# Editing a minibinder against an AraC/XylS-type helix-turn-helix protein

The surface covered by the starting binder was largely helical, with an exposed phenylalanine and small hydrophobic neighbours lying beside two arginines. It belongs to an HTH AraC/XylS-type domain-containing protein from Comamonas thiooxydans.

Target sequence: MLDRLVLQSASVREQQALARPLGGLAAQVRRRVLEYIDAHLARSEALTLSQLAQVANLSEFHFARMFRQSMGCTPHGWIALKRLARARDLLGQPRGAPALEMVAAECGYSSASHLARSFRVEMGVTPTQYARARRNT

Starting minibinder, 89 residues: SKEQVKRDERTALARAEIIDELMASPRVQAHFRASAALRADFARVKKTFAALMRADPRDFAGYRRAFLRFERAFLKWLRRVIRLLRASS

This is the structural model for those sequences.
């Protein structure tokens, strides 16, 4: 019984992939959503699931499914990735890193503490350690 | 565990598909317009789903808690949908 259900599930997935050649968000919708995220990265109130779904002109539930299928992560996971990338760029500036509160604000973190925690989780080092390493290379 | 998070995410996305299918039904929409209780249940489903979509999948305990909150809200909403559809048949 379970093996038959697994085989049915695999067949259904294959048929769904063939029926949906774009595999999630339509390319123009995906572009619009990703551009919107980049433009509003520092403003968390503009990046709620509801707001992103509205940009896509989809329900929140449909949007979450299609985004996961297209991008391989949740919308929040994507935003976190983009914020981290911006933080790395700011921390690696040749003139020296801005104050951590400034970096947090520019990237959309709620505080320097939020930045430091998220950065350490993702990078394995603190923002200060990272900035120092970038200047020494 | 990491495997539990993967199962929970898969389940949540399957639940999201069911929600979309039911909310596309004219009969369900009619009950949605007529029942404040159904609207309140659905608001909780939306809130807990949004919170789950924000949860860090590497925080296993936190993700599990967010999933269970969503699952509870979903089942409460679904039970009311089914009850209303049966009463109107």
């Amino acid at each position: 019984m379970l093996d038959r259900l697994v085989l049915q599930s695999a067949s259904v997935r294959e048929q769904q992939a063939l029926a949906r050649p774009l595999g999630g968000l339509a390319a123009q919708v995906r572009r619009r959503v990703l551009e919107y995220i980049d433009a509003h990265l520092a403003r968390s109130e503009a990046l709620t699931l509801s707001q992103l779904a509205q940009v896509a002109n989809l329900s929140e539930f449909h949007f979450a499914r299609m985004f996961r299928q297209s991008m391989g992560c949740t919308p929040h996971g994507w935003i976190a990735l983009k914020r981290l990338a911006r933080a790395r760029d700011l921390l690696g500036q040749p003139r020296g890193a801005p104050a951590l509160e400034m970096v947090a604000a520019e990237c959309g973190y709620s505080s320097a503490s939020h930045l430091a925690r998220s950065f350490r989780v993702e990078m394995g080092v603190t923002p200060t350690q990272y900035a120092r390493a970038r200047r020494n290379t | 565990s990491k495997e539990q998070v993967k199962r929970d995410e898969r389940t949540a996305l399957a639940r999201a598909e069911i929600i979309d299918e039911l909310m596309a039904s004219p009969r369900v929409q009619a009950h949605f317009r007529a029942s404040a209780a159904l609207r309140a249940d659905f608001a909780r489903v939306k809130k807990t789903f949004a919170a789950l979509m924000r949860a860090d999948p590497r925080d296993f305990a936190g993700y599990r808690r967010a999933f269970l909150r969503f699952e509870r809200a979903f089942l409460k909403w679904l039970r009311r949908v089914i009850r209303l559809l049966r009463a109107s048949s």

The binder met this surface mainly through helices 1 and 3, which converged on the target's Phe61. All structures and outcomes here were computed, and none was measured. Each trial was built on the best design so far and compared with it.

## Trial 1: Ile19→Val

Ile19→Val appeared to impair binding in the prediction. Valine, in helix 1, still touched the target's Phe61, but with one carbon fewer it probably filled the space beside the ring less well. The edit was dropped.

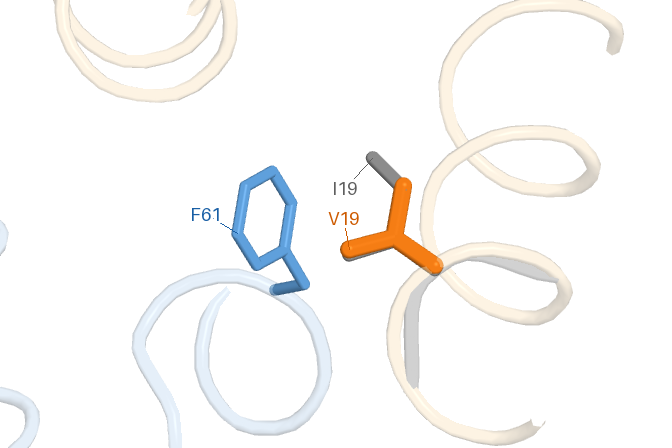
Ile19→Val beside the target's Phe61, with the old side chain gray, the new one orange and target residues blue. Only one of the repeated predictions is pictured each time, with dashes for its possible hydrogen bonds; only those that persist from model to model count as bonds in the text.

## Trial 2: Lys46→Ala + Phe49→Met

With Lys46→Ala + Phe49→Met, the predicted association deteriorated sharply. In helix 3, Lys46 had rested against the target's Phe61, and Phe49 against its Leu49, Phe61 and Ala64. No reliable complex emerged, and the loss could not be assigned to either edit. Both were dropped.

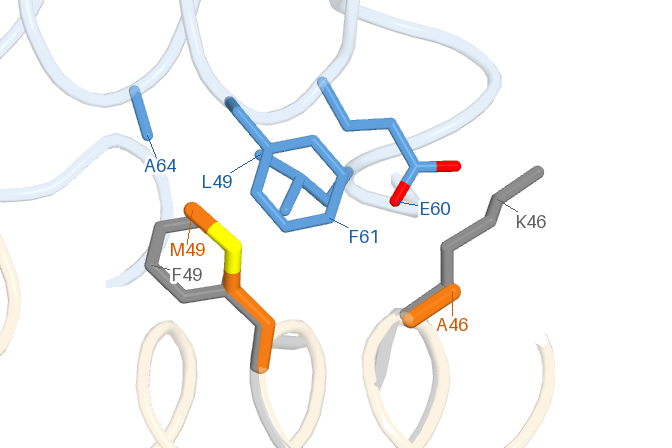
Lys46→Ala + Phe49→Met near the target's Leu49, Glu60, Phe61 and Ala64.

## Trial 3: Phe49→Leu

The binder carrying Phe49→Leu fell far below the best design so far in modelled binding, with no dependable placement. Leucine is hydrophobic but lacks the broad ring that had spanned three target residues, so shape probably mattered. Phe49 stayed.

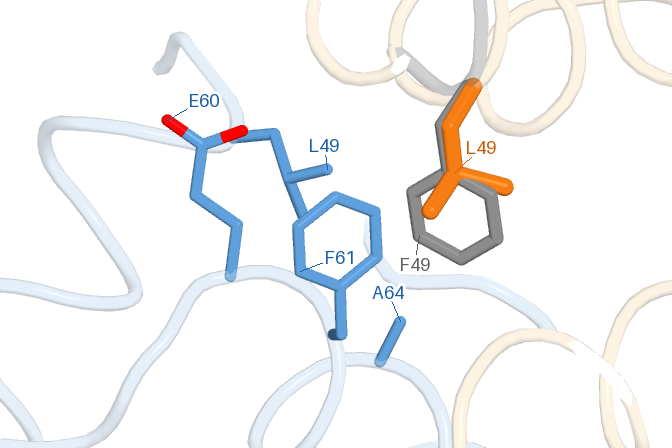
Phe49→Leu near the target's Leu49, Glu60, Phe61 and Ala64.

## Trial 4: Ile19→Val + Lys46→Arg

Bearing Ile19→Val + Lys46→Arg, the binder was predicted to bind about as strongly as before. Both residues still touched the target's Phe61, and Arg46 added a salt bridge to its Glu60. Because Val19 alone had been unfavorable, the arginine plausibly offset that cost. Neither edit was kept.

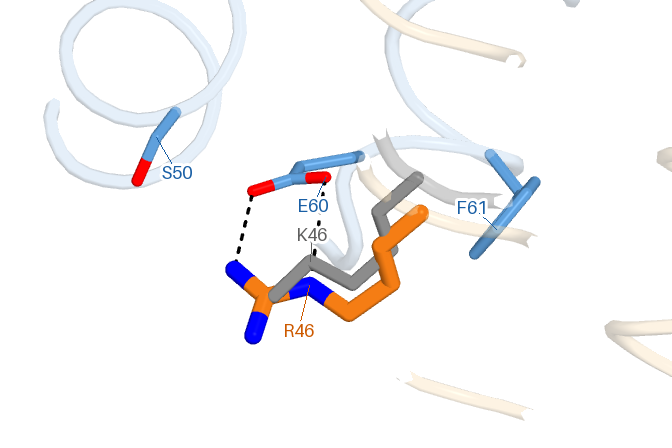
Lys46→Arg near the target's Ser50, Glu60 and Phe61.

## Trial 5: Phe49→Thr

Phe49→Thr appeared to impair modelled binding severely, leaving the binder's position uncertain. Small and partly polar, threonine probably could not cover the hydrophobic patch beneath the ring. It was discarded.

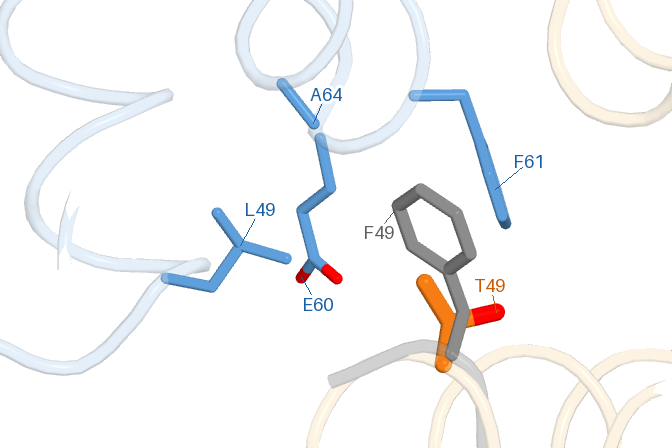
Phe49→Thr near the target's Leu49, Glu60, Phe61 and Ala64.

## Trial 6: Ala50→Val

With Ala50→Val, the computed association was far poorer. This helix 3 alanine had only grazed the target's Leu49, yet valine yielded no trustworthy complex. A light contact need not mean spare room, and the branched side chain may have crowded the interface. Ala50 remained.

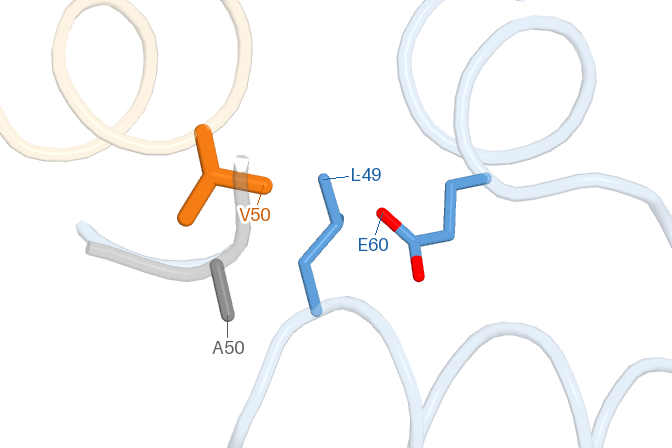
Ala50→Val near the target's Leu49 and Glu60.

## Trial 7: Ile19→Ala

The binder carrying Ile19→Ala greatly underperformed the best design so far in predicted binding. Alanine still touched the target's Phe61, but the binder's Ala16 and Asp20 lost their packing against target Arg65 and His62, respectively. Together with valine, this suggested that bulk here helped seat helix 1. Ile19 stayed.

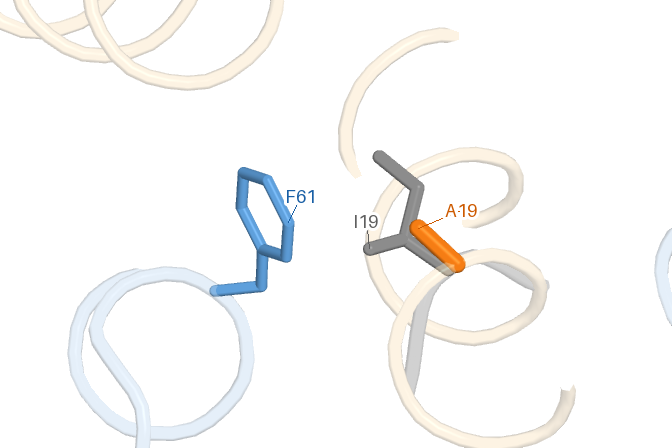
Ile19→Ala beside the target's Phe61.

## Trial 8: Ala16→Phe

Bearing Ala16→Phe, the binder was expected to bind much less strongly, and no convincing arrangement was found. The helix 1 alanine had sat against the target's Phe61 and Arg65, where a ring probably could not fit. The edit was dropped.

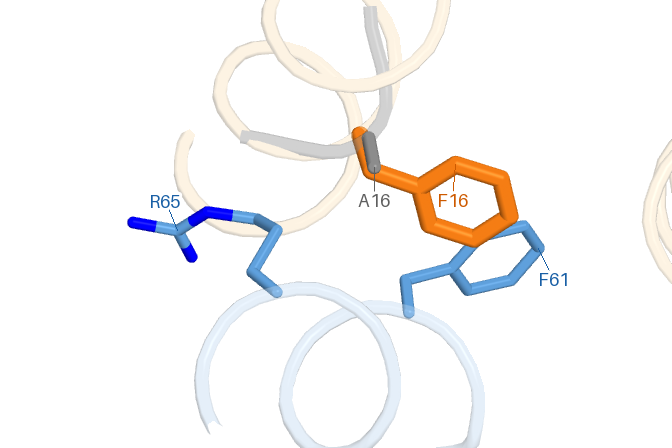
Ala16→Phe near the target's Phe61 and Arg65.

## Trial 9: Ile19→Val + Arg54→Asn

Ile19→Val + Arg54→Asn appeared to weaken modelled binding. Val19 still met the target's Phe61, while position 54 in helix 3 exchanged packing on the target's His76 for a backbone hydrogen bond to it. The outcome resembled valine alone, so asparagine offered no evident rescue. Neither was kept.

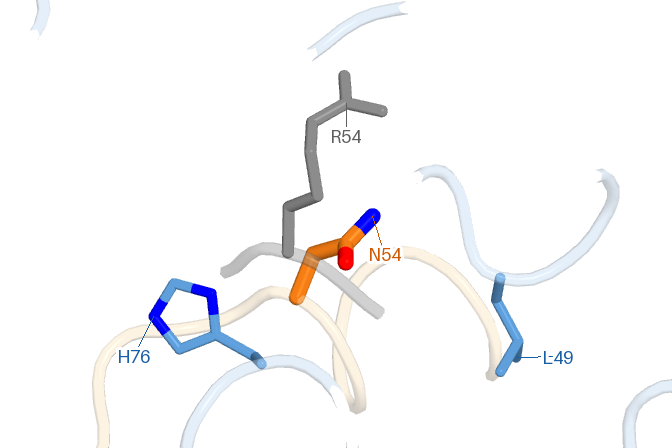
Arg54→Asn near the target's Leu49 and His76.

## Trial 10: Ala16→Leu + Arg58→Ser

With Ala16→Leu + Arg58→Ser, the predicted association worsened greatly and the binder had no clear placement. Leucine may have crowded the target's Phe61 and Arg65, while serine removed the charge behind a loop's salt bridge to target Glu122. Either could have been responsible, and both were discarded.

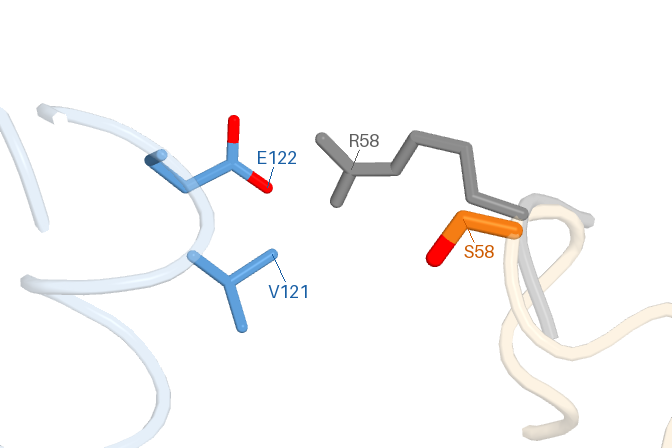
Arg58→Ser near the target's Val121 and Glu122.

## Trial 11: Phe49→Glu

The binder carrying Phe49→Glu trailed the best design so far by a wide margin in computed binding, without a credible complex. Burying a carboxylate against the target's Leu49, Phe61 and Ala64 would presumably be costly. Phe49 was retained.

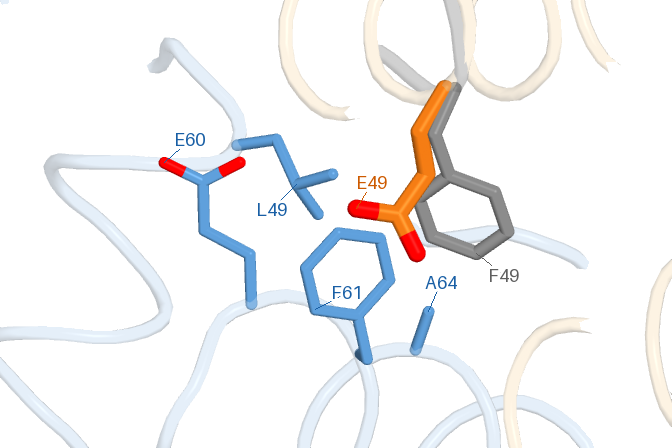
Phe49→Glu near the target's Leu49, Glu60, Phe61 and Ala64.

## Trial 12: Ala16→Ser

Bearing Ala16→Ser, the binder was predicted to bind more strongly. Serine stayed against the target's Phe61 and made hydrogen bonds to its Arg65, one involving backbone. A small polar side chain apparently suited this tight spot, although the binder's Leu13 and Asp20 lost packing on target Arg68 and His62, respectively. Ser16 was carried forward.

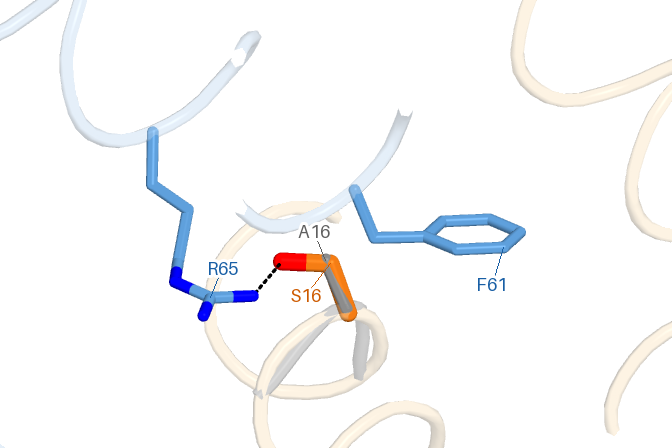
Ala16→Ser near the target's Phe61 and Arg65.

## Trial 13: Leu22→Glu + Phe49→Met

Leu22→Glu + Phe49→Met appeared to damage modelled binding badly, giving no reliable structure for the pair. Leu22, in helix 1, had made no consistent target contact. Losing the Phe49 ring was the likelier cause, given earlier trials, though methionine was never tried alone. Both were dropped.

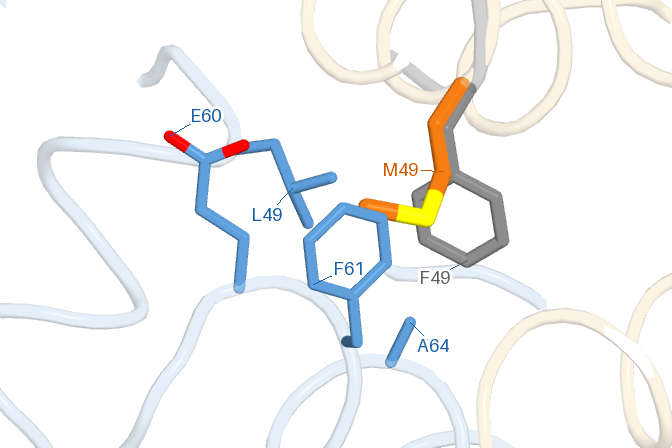
Phe49→Met near the target's Leu49, Glu60, Phe61 and Ala64.

## Trial 14: Thr11→Ile + Leu13→Tyr

With Thr11→Ile + Leu13→Tyr, the predicted association improved. In helix 1, Leu13 had touched only the target's Arg65, whereas tyrosine lay against Ala64, Arg65 and Arg68, plausibly because a flat ring suits arginine side chains. Ile11 brushed the target's Glu14 and Leu18, where threonine had made no lasting contact.

The binder's Arg15 also gained a salt bridge to target Glu14, while its Ile18 and Glu21 reached target Glu14 and Arg13, respectively. Both edits were carried forward, their separate contributions unknown.

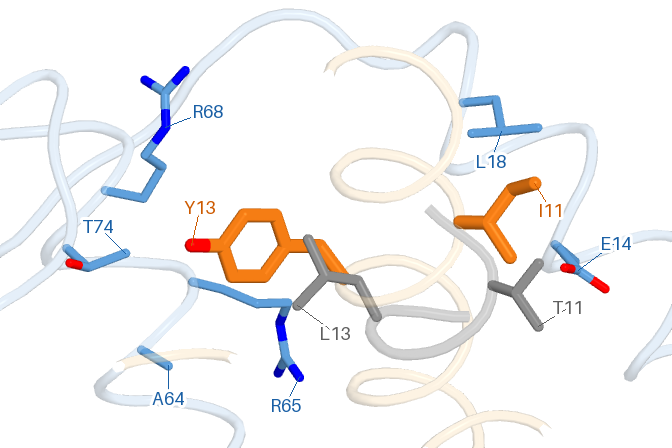
Thr11→Ile + Leu13→Tyr near the target's Glu14, Leu18, Ala64, Arg65, Arg68 and Thr74.

## Trial 15: Lys6→Arg + Arg15→Asp

The binder carrying Lys6→Arg + Arg15→Asp outperformed the best design so far in modelled binding. Position 6, in helix 1, made no persistent target contact before or after. Position 15 reversed its charge and switched its salt bridge from the target's Glu14 to Arg13.

The binder shifted, bringing its Arg7, Arg10 and Ile11 against target Glu14, with Arg10 forming a salt bridge. Its Ile18 left target Ala10 and Glu14, and its Glu21 left Arg13. Better charge pairing may explain the gain, but neither edit was isolated. Both were kept.

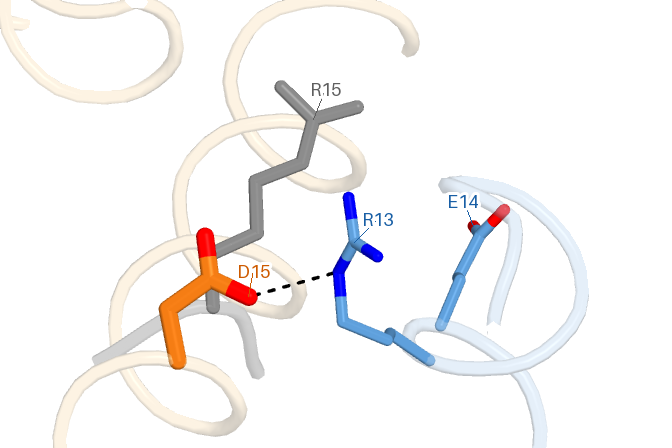
Arg15→Asp near the target's Arg13 and Glu14.

## Trial 16: Leu22→Ile + Arg58→Phe

Bearing Leu22→Ile + Arg58→Phe, the binder was expected to bind far less strongly and could not be placed with confidence. Leu22 had by then settled against the target's Leu5, a fit that isoleucine's different branching may have disturbed. Phenylalanine could not preserve the salt bridge to target Glu122. The effects were inseparable, and both edits were dropped.

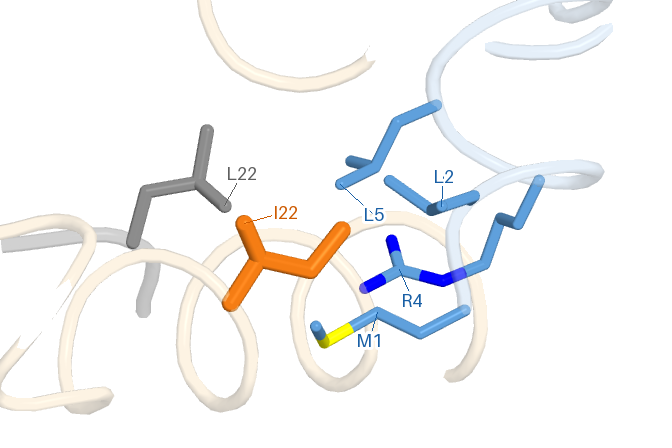
Leu22→Ile near the target's Met1, Leu2, Arg4 and Leu5.

## The final design

The best design overall combined Lys6→Arg + Thr11→Ile + Leu13→Tyr + Arg15→Asp + Ala16→Ser, all in helix 1. Its predicted binding was far better than at the start, and its interface was modelled with confidence.

Final sequence: SKEQVRRDERIAYADSEIIDELMASPRVQAHFRASAALRADFARVKKTFAALMRADPRDFAGYRRAFLRFERAFLKWLRRVIRLLRASS

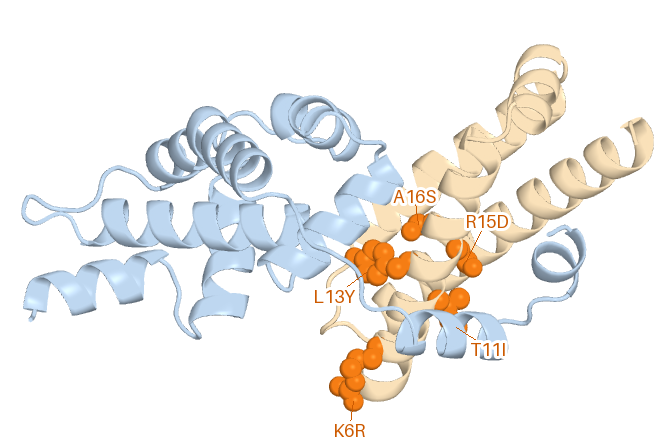
The final complex, with the target pale blue, the binder pale orange and side chains that differ from the start as orange spheres.

## What this target wants from a binder

The predictions favored a hydrophobic core around the target's Phe61, built from the binder's Ile19, Phe42, Val45, Phe49 and the stem of Lys46, with Met53 covering target Leu49 and Ala64. Position 49 did best with its aromatic ring, position 19 with isoleucine's full bulk and position 50 with small alanine. Beside the target's Arg65, position 16 favored a small hydrogen-bonding side chain.

Around that core, the favored design laid Tyr13 across target Arg65 and Arg68 and matched charges: binder Glu9 with Arg68, Asp20 with Arg65, Asp15 with Arg13, Arg7 and Arg10 with Glu14, and Arg58 with Glu122. The binder's Ile18, Leu22 and helix 4 also covered a hydrophobic patch formed by target Leu2, Leu5 and Val6, although these peripheral contacts were not tested singly.

The predictions argued against replacing Phe49, shrinking Ile19 or adding bulky side chains at positions 16 and 50. They also suggested caution about removing Arg58 or altering Leu22, though those were only ever changed alongside another edit.